Side-chain edits at the interface between an antibody Fv and a DUF7673 protein

The target was a DUF7673 domain-containing protein from Gammaproteobacteria, possibly a single domain of it: MEIIINHRELAASTCIPESMKETLAVALQYCLKVAVSQDTSGARVVAQGLLSAYNGQRFQFNVSDLALLDAVLCENLLDVFRLRHLGREPHMLILNGGAVFEHLALVWGLEGQRGES

The starting binder was an antibody Fv: VH: QVQLVQSGAEVKKPGSSVKVSCKASGGTLRNHYVGWVRQAPGQGLEWVGSVLFFFGAPNYARKFQGRVTITADKSSNIAYMELTSLRFEDTAVYYCARTPDSDDDDLVISLYVAFAVWGQGTTVTVSS VL: QSALTQPPSASGSPGQSVTISCTGTYNDVGDIDDVSWYQQHAGKVPKLMIFETSKRPSGVPDRFSGSKSGNTASLTVSGLQAEDEADYYCSSLDWDEQTLVFGGGTKLTVL

Backbone model:
């Protein structure tokens, strides 16, 4: 699946170290791949995390659910959360990103959900 | 090899609408951006809009905002472009085009849009 | 918002090299984004010749090369052949508007 991610948008942030910009974009890609292509409980946790970073008023994330993720997936989701700390909305980094995130919300039925645990 | 097959030529009156289809055979649209590009007689290529097929939501050129709708039918592997309130200057060949193949179903990060596979084009003529 | 400017025509003799430019009209903070180049023979559909500024799809001869510097991308056709006579278009993504832009095209004539 091809998704076009704007790595250069990260370059405008004075808060993001140069060594991290590609890592954060790759983390976003990895989380999206899992959430779109898998139907596991880990994929549901990642989808909830992505959606909470997209719109925290519509989608909440239970931090305890990080314990359900293997180490690699958890590290990547934490990097997605780091984008929000650095002031970047993940959907603005993706060509057609709003549609991608609304699709995740529909497929997983997550509006109004709180988590797996 | 993947081919994009478009619906046939259309003759339309000003103020009407046209809907052009683009079906992939020998491959899929599911994992791709699908673009719509038009070319008026004697003119260059003009991007109309694109859709990320799996997710169904498009981007449109500002010039066409409000008059164009681009959609994706995942079950049939068909993309559509509908242009309303047709004008004489909408007379053109309308192409659909798809981004390159990648190694299977892996997610691909790109910084650019490239259209590697093109439909044969659909001539839309607006005349009274 | 962004426009891509190409010369309307270019020419060369067989065996020579020709370079076609593609220049962004203005960007307050950056260089031209990565470009794709398309070849279109008269009456035919466009063909992708270059993507990501300098990469060639499988089946495109290595005499087609691309580069960029500052706000200008370039397509170079070396060892010019009669079949290279066509229209050439550059294209780039405008990230601020999330839209795609084509240049106006360059008609390449082989003399």
């Amino acid at each position: 699946m091809e998704i076009i991610i704007n790595h250069r948008e990260l370059a405008a942030s004075t808060c993001i170290p140069e060594s991290m910009k590609e890592t954060l974009a790759v983390a976003l890609q990895y989380c999206l791949k899992v959430a779109v292509s898998q139907d596991t409980s880990g994929a549901r946790v990642v989808a909830q995390g992505l959606l909470s970073a997209y719109n925290g008023q519509r989608f909440q994330f239970n931090v305890s659910d990080l314990a359900l993720l293997d180490a690699v997936l958890c590290e990547n989701l934490l990097d997605v959360f780091r984008l929000r700390h650095l002031g970047r909305e993940p959907h603005m980094l993706i060509l057609n990103g709003g549609a991608v995130f609304e699709h995740l919300a529909l497929v997983w039925g997550l509006e109004g959900q709180r988590g797996e645990s | 090899q993947v081919q994009l097959v478009q619906s046939g030529a259309e003759v339309k009156k000003p103020g009407s609408s046209v809907k052009v289809s683009c079906k992939a055979s020998g491959g899929t649209l599911r994992n791709h951006y699908v673009g719509w590009v038009r070319q008026a007689p004697g003119q260059g290529l003009e991007w109309v809009g694109s859709v990320l097929f799996f997710f169904g939501a498009p981007n449109y050129a500002r010039k066409f905002q409000g008059r164009v709708t681009i959609t994706a039918d995942k079950s049939s592997n068909i993309a559509y472009m509908e242009l309303t309130s047709l004008r004489f200057e909408d007379t053109a060949v309308y192409y659909c085009a798809r981004t390159p193949d990648s190694d299977d179903d892996d997610l691909v990060i790109s910084l650019y849009v490239a259209f590697a596979v093109w439909g044969q084009g659909t001539t839309v003529t607006v005349s009274s | 918002q962004s426009a891509l400017t190409q010369p309307p025509s270019a020419s060369g003799s067989p065996g020579q090299s020709v370079t076609i430019s593609c220049t962004g009209t203005y960007n307050d903070v950056g260089d031209i984004d990565d470009v794709s180049w398309y070849q279109q023979h008269a009456g035919k559909v466009p063909k992708l010749m270059i993507f990501e500024t300098s990469k060639r799809p499988s089946g495109v001869p290595d005499r087609f090369s691309g580069s960029k510097s500052g706000n200008t991308a370039s397509l170079t056709v070396s060892g010019l052949q009669a079949e290279d006579e066509a229209d050439y278009y550059c294209s780039s993504l405008d990230w601020d508007e999330q839209t795609l832009v084509f240049g106006g095209g360059t008609k390449l004539t082989v003399l």

The site comprised the target's N-terminal strand (Met1 to Ile5), the residues just beyond it, a helical face bearing Gln29, Lys33 and Val36, and a patch from Leu93 to His103. CDR-H3 ran along the strand, while CDR-H2 and CDR-L3 met the patch. Binder residues are marked VH or VL and numbered sequentially along each chain; unmarked residues are the target's. All structures and binding effects were computed, and none was measured. Each candidate was built on, and compared with, the best design so far, called the baseline.

The first candidate was VH p.Ser50Gly + p.Ser110Tyr. VH Ser50 had grazed Asn96, and VH Ser110 had hydrogen-bonded to Glu2 and, through its backbone, to Ile5. The pair seemed neutral for predicted binding and was not kept. The glycine made no steady contact, the tyrosine only brushed Glu2 and Ile3, and three backbone hydrogen bonds disappeared elsewhere. The contacts did not explain why these losses cost so little.

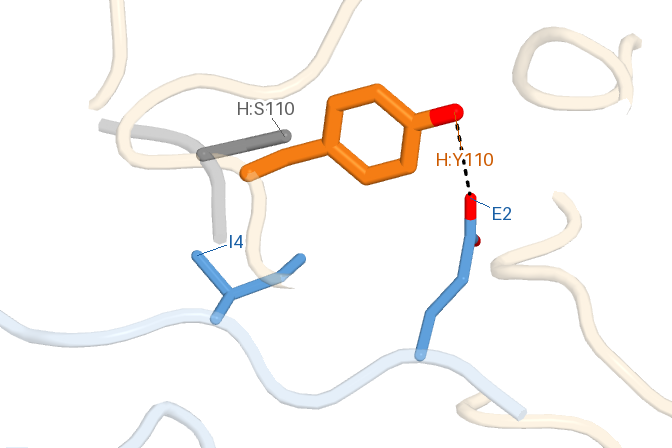
VH p.Ser110Tyr near Glu2 and Ile4, with the old side chain gray, the new one orange and target residues blue. These views use one predicted model apiece and draw its polar contacts as dashes; the text goes by what most predictions agree on, which may be fewer bonds.

VH p.Leu52Ile + p.Pro100Arg + p.Leu111Val was evaluated next. VH Leu52 had lightly touched Glu2, Leu95, Asn96 and Val100, VH Pro100 had grazed Glu2, and VH Leu111 had rested on His7. The candidate was predicted to bind about as strongly as the baseline, which stood. Both aliphatic replacements preserved the old contacts and the arginine found no steady partner, probably leaving the interface much as before.

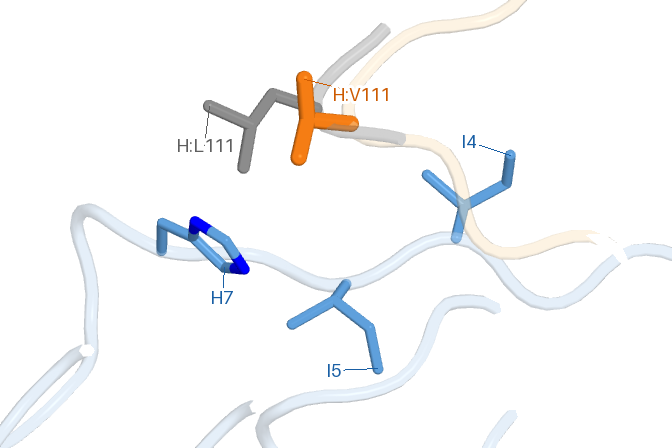
VH p.Leu111Val beside Ile4, Ile5 and His7.

VH p.Ser110Arg + p.Leu111Asn revisited the serine bonded to Glu2 and Ile5 and the leucine on His7. With these edits, modelled affinity climbed, and the candidate became the baseline. VH Arg110 formed a salt bridge with Glu2 and backbone hydrogen bonds with both Ile3 and Ile5, whereas VH Asn111 touched the target only lightly. Charge pairing and fuller strand pairing were the likely causes, although neither edit was tested alone.

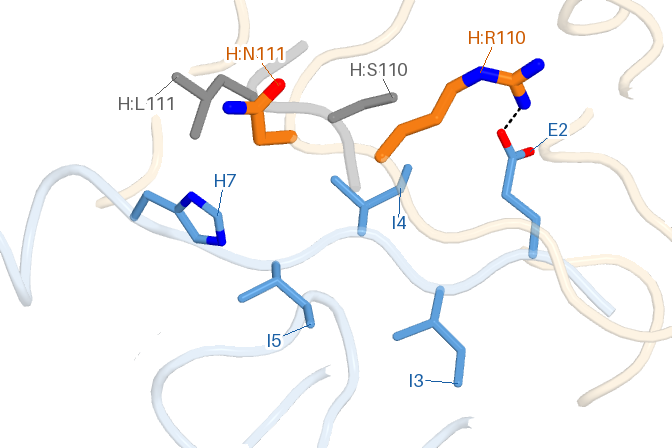
VH p.Ser110Arg + p.Leu111Asn alongside Glu2 to Ile5 and His7.

In this baseline, VH Leu52 lay against Glu2 and the VH Pro58 backbone bonded to Asn96. Replacing them by VH p.Leu52Phe + p.Pro58Gly appeared to harm predicted binding severely, and the pair was dropped. No reliable binding mode emerged. The ring may have crowded the site, or the glycine may have loosened CDR-H2.

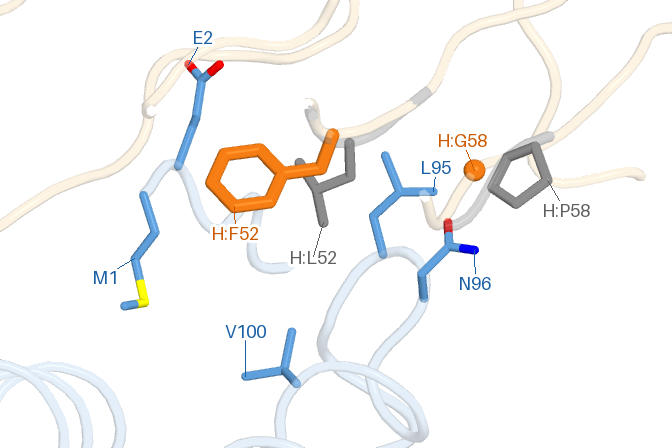
VH p.Leu52Phe + p.Pro58Gly laid onto the baseline pose near Glu2, Leu95 and Asn96.

VH p.Tyr33Ser + p.Leu52Phe + p.Ala57Tyr altered the same leucine, an alanine against Asn96, and a tyrosine that covered Ile4 and Leu95 while its backbone bonded to Glu2. Computed binding was far weaker than the baseline's, and the edits were discarded. The complex could not be placed with confidence. The recurrence of VH Phe52 suggested a poor fit for an aromatic ring there, without isolating it.

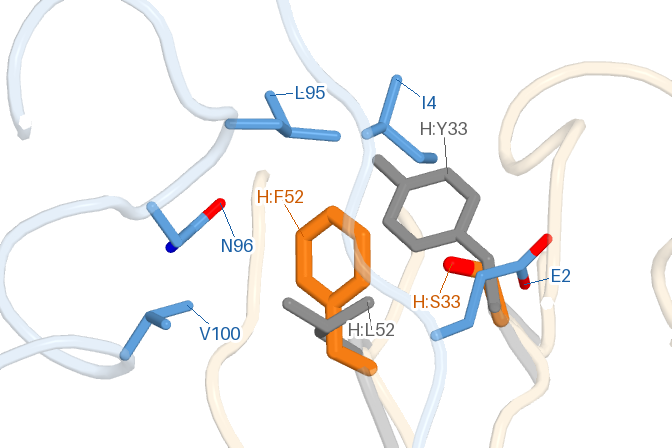
VH p.Leu52Phe + p.Tyr33Ser superimposed on the baseline pose near Glu2, Ile4 and Leu95.

The next candidate was VH p.Asn59Asp + p.Asp106Tyr + p.Leu107Gln. VH Asn59 had bonded to Asn96, the VH Asp106 backbone had paired with Met1, and VH Leu107 had nestled among Met1, Ile3, Lys33 and Val36. Predicted affinity fell steeply, so the baseline was retained. No dependable structure resulted, but a polar amide plausibly suited the leucine's largely hydrophobic pocket poorly.

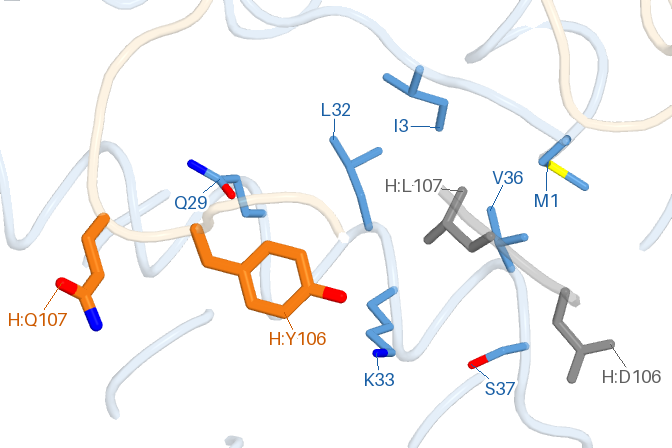
VH p.Asp106Tyr + p.Leu107Gln overlaid on the baseline pose among Met1, Ile3, Lys33 and Val36.

In VH p.His32Gly + p.Tyr33Ile + p.Leu52Ile, the histidine had skimmed Glu2, the tyrosine had engaged Glu2, Ile4 and Leu95, and the leucine had lain against Glu2. The set appeared to help predicted binding and was carried forward. VH Gly32 still skimmed Glu2. VH Ile33 kept the backbone bond and pressed against Glu2 and Ile4, VH Ile52 met Asn96, and VH Arg30 replaced VH Asn31 in bonding to the Met1 backbone. Smaller residues may have let CDR-H1 settle against the strand.

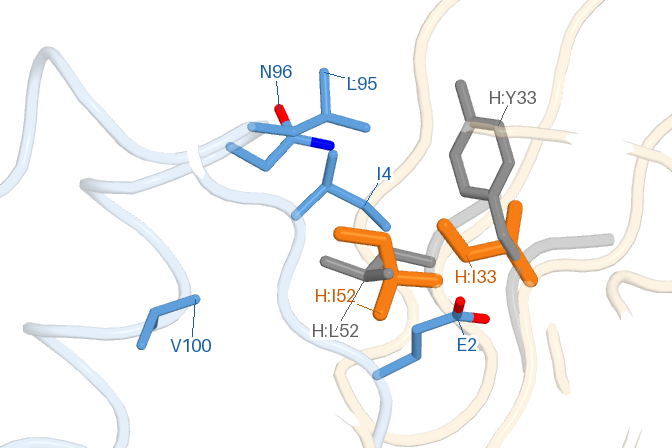
VH p.Tyr33Ile + p.Leu52Ile near Glu2, Ile4, Leu95 and Asn96.

VH p.Ile33Tyr + VL p.Asp34Tyr + VL p.Gln98Glu reversed one of those edits. Besides that isoleucine on Glu2 and Ile4, it replaced an aspartate without steady contacts and a glutamine that lay on Leu95 and bonded to the Asn96 backbone. The candidate was expected to bind more weakly and was set aside. VL Glu98 preserved the glutamine's contacts and VL Tyr34 made none. VH Tyr33 reached Leu95 but lost Ile4 and the backbone bond to Glu2, perhaps fitting less well in the altered loop.

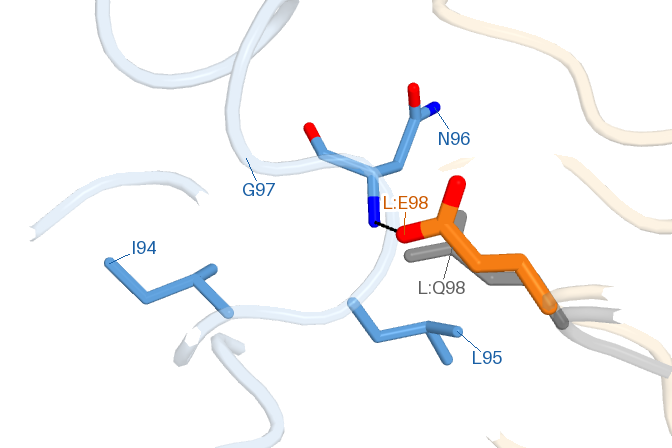
VL p.Gln98Glu beside Ile94, Leu95 and Asn96.

VH p.Arg30Asp + p.Thr99His changed the arginine paired with the Met1 backbone and a threonine that touched and hydrogen-bonded to Glu2. Modelled affinity dropped sharply, and the pair was rejected. VH His99 retained both interactions, but VH Asp30 merely grazed Met1. The lost bond, or added negative charge near Glu2, may have contributed, though the contacts hardly explained so large a decline.

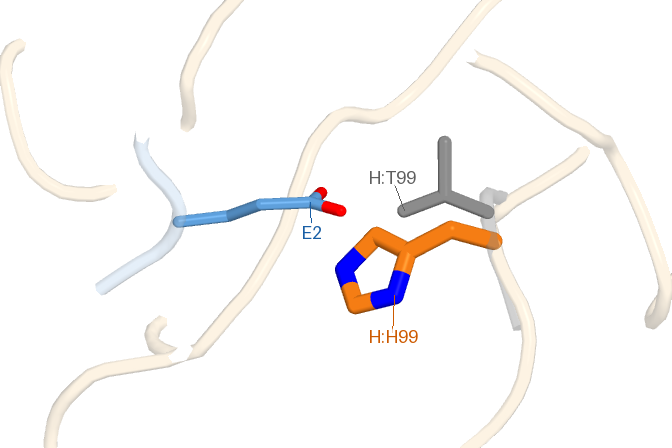
VH p.Thr99His next to Glu2.

Next came VH p.Phe54Ile + p.Val108Ile + p.Ile109Gln. VH Phe54 had contacted Met1 and His103, VH Val108 had paired with the Met1 and Ile3 backbones, and VH Ile109 had leaned on Ile5 and Gln29. The combination seemed very damaging to predicted binding and was not adopted. Its position on the target was uncertain; added bulk and polarity in the pairing segment of CDR-H3 offered one explanation.

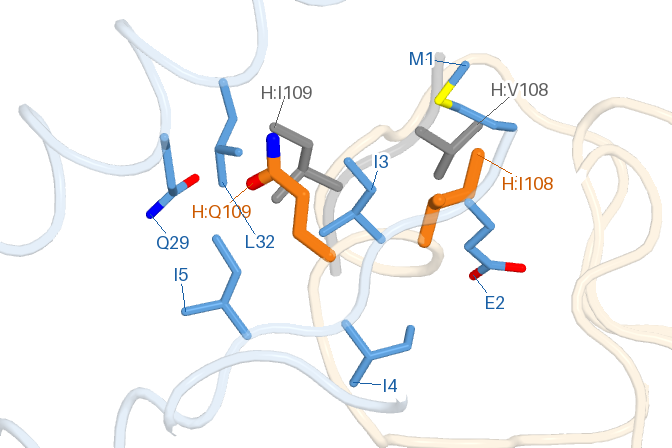
VH p.Val108Ile + p.Ile109Gln placed on the baseline pose along Met1 to Ile5 and Gln29.

VH p.Phe54Ser + VH p.Gly56Glu + VL p.Asp96Ser replaced that phenylalanine on Met1 and His103, together with two residues lacking steady contacts. This candidate was computed to bind more strongly and became the baseline. VH Ser54 kept only Met1, and the other new residues stayed clear of the target. However, VH Phe55 gained Ala99, the VH Pro58 backbone bonded to Asn96, and VL Leu93 met Leu95, suggesting that the loops had reseated on the patch.

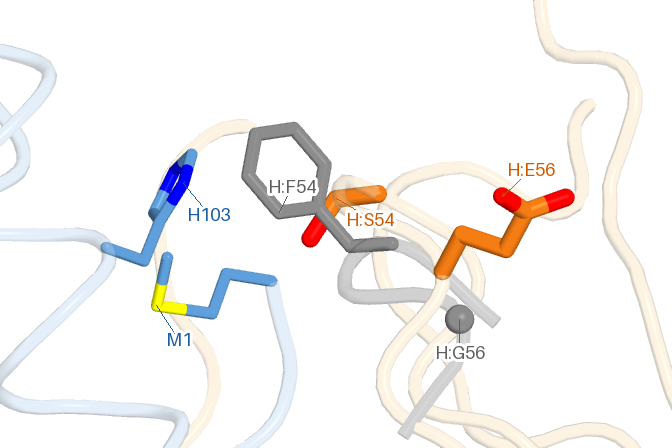
VH p.Phe54Ser + p.Gly56Glu near Met1 and His103.

In VH p.Gly32Tyr + VL p.Asp34Tyr + VL p.Gln98Glu, the glycine had grazed Glu2, the aspartate had grazed His7, and the glutamine had held Leu95 and Asn96. Predicted affinity declined greatly, leaving the baseline in place. No credible complex was obtained. Both VL edits had previously allowed one, so suspicion fell on VH Tyr32, perhaps too large for the remodelled loop.

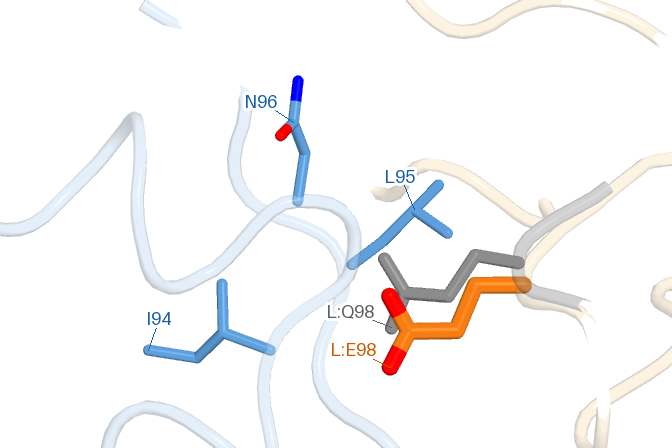
VL p.Gln98Glu laid onto the baseline pose by Ile94, Leu95 and Asn96.

VH p.Pro58Ala + VH p.Ala116Gly + VL p.Gly30Glu changed the proline bonded to Asn96 and two residues with no steady partner. The set appeared to hurt predicted binding and was not kept. VH Ala58 lost the bond, VH Gly116 remained out of contact, and VL Glu30 only brushed Arg8. Proline's rigidity may have helped present the backbone to Asn96.

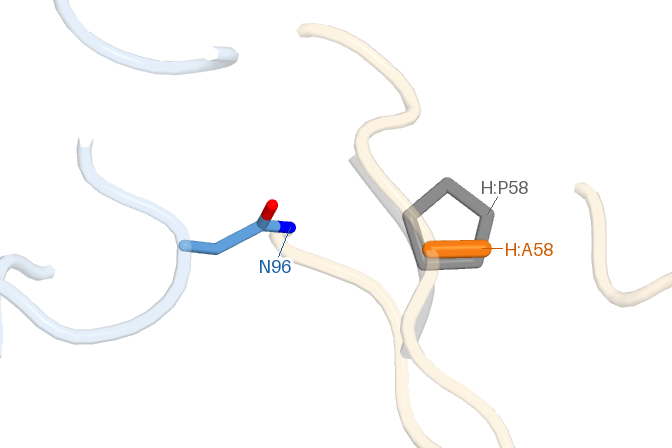
VH p.Pro58Ala beside Asn96.

VH p.Gly32Tyr + VH p.Pro58Ala + VL p.Gln98Glu combined earlier edits to the glycine near Glu2, the proline on Asn96 and the glutamine on Leu95 and Asn96. It was predicted to bind far more weakly than the baseline and was discarded. Again no trustworthy arrangement emerged, which pointed to VH Tyr32, although that residue was never tested without VL Glu98.

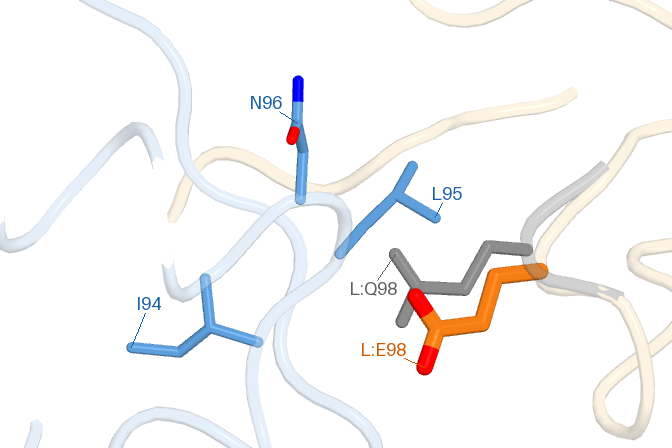
VL p.Gln98Glu superimposed on the baseline pose near Leu95 and Asn96.

The best design overall therefore carried VH p.His32Gly + p.Tyr33Ile + p.Leu52Ile + p.Phe54Ser + p.Gly56Glu + p.Ser110Arg + p.Leu111Asn and VL p.Asp96Ser. It had a confidently modelled interface and was predicted to bind far better than the starting Fv.

Its sequence was: VH: QVQLVQSGAEVKKPGSSVKVSCKASGGTLRNGIVGWVRQAPGQGLEWVGSVIFSFEAPNYARKFQGRVTITADKSSNIAYMELTSLRFEDTAVYYCARTPDSDDDDLVIRNYVAFAVWGQGTTVTVSS VL: QSALTQPPSASGSPGQSVTISCTGTYNDVGDIDDVSWYQQHAGKVPKLMIFETSKRPSGVPDRFSGSKSGNTASLTVSGLQAEDEADYYCSSLDWSEQTLVFGGGTKLTVL

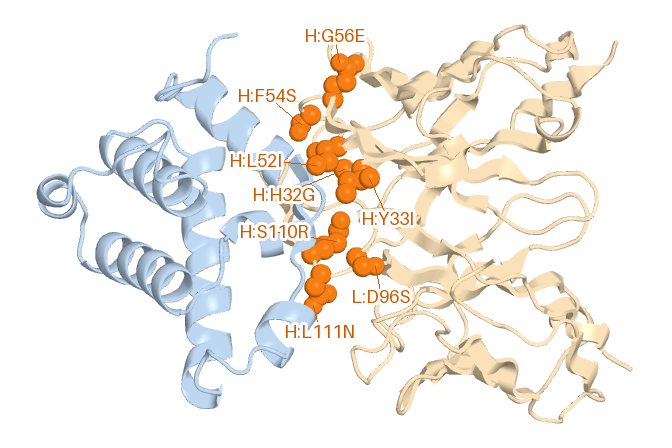
The whole final complex, with the target pale blue, the binder pale orange and side chains that differ from the start as orange spheres.

The predictions favored a binder that paired backbone to backbone with Met1, Ile3 and Ile5 through VH Asp106, Val108 and Arg110, and met Glu2 with a positive charge at VH 110 and a hydrogen bond from VH 99. Aliphatic side chains suited VH 33, 52, 107 and 109. VH Phe55 and VL Trp95 supplied aromatic cover, VH Asp104 paired with Lys33, and VH Pro58 and VL Gln98 held Asn96. Small residues at VH 32 and 54 accompanied predicted gains. The changes to avoid, each seen only in combination, were tyrosine at VH 32, phenylalanine at VH 52, glutamine at VH 107 or 109, VH Asp30 with VH His99, glutamate at VL 98, and loss of the proline at VH 58.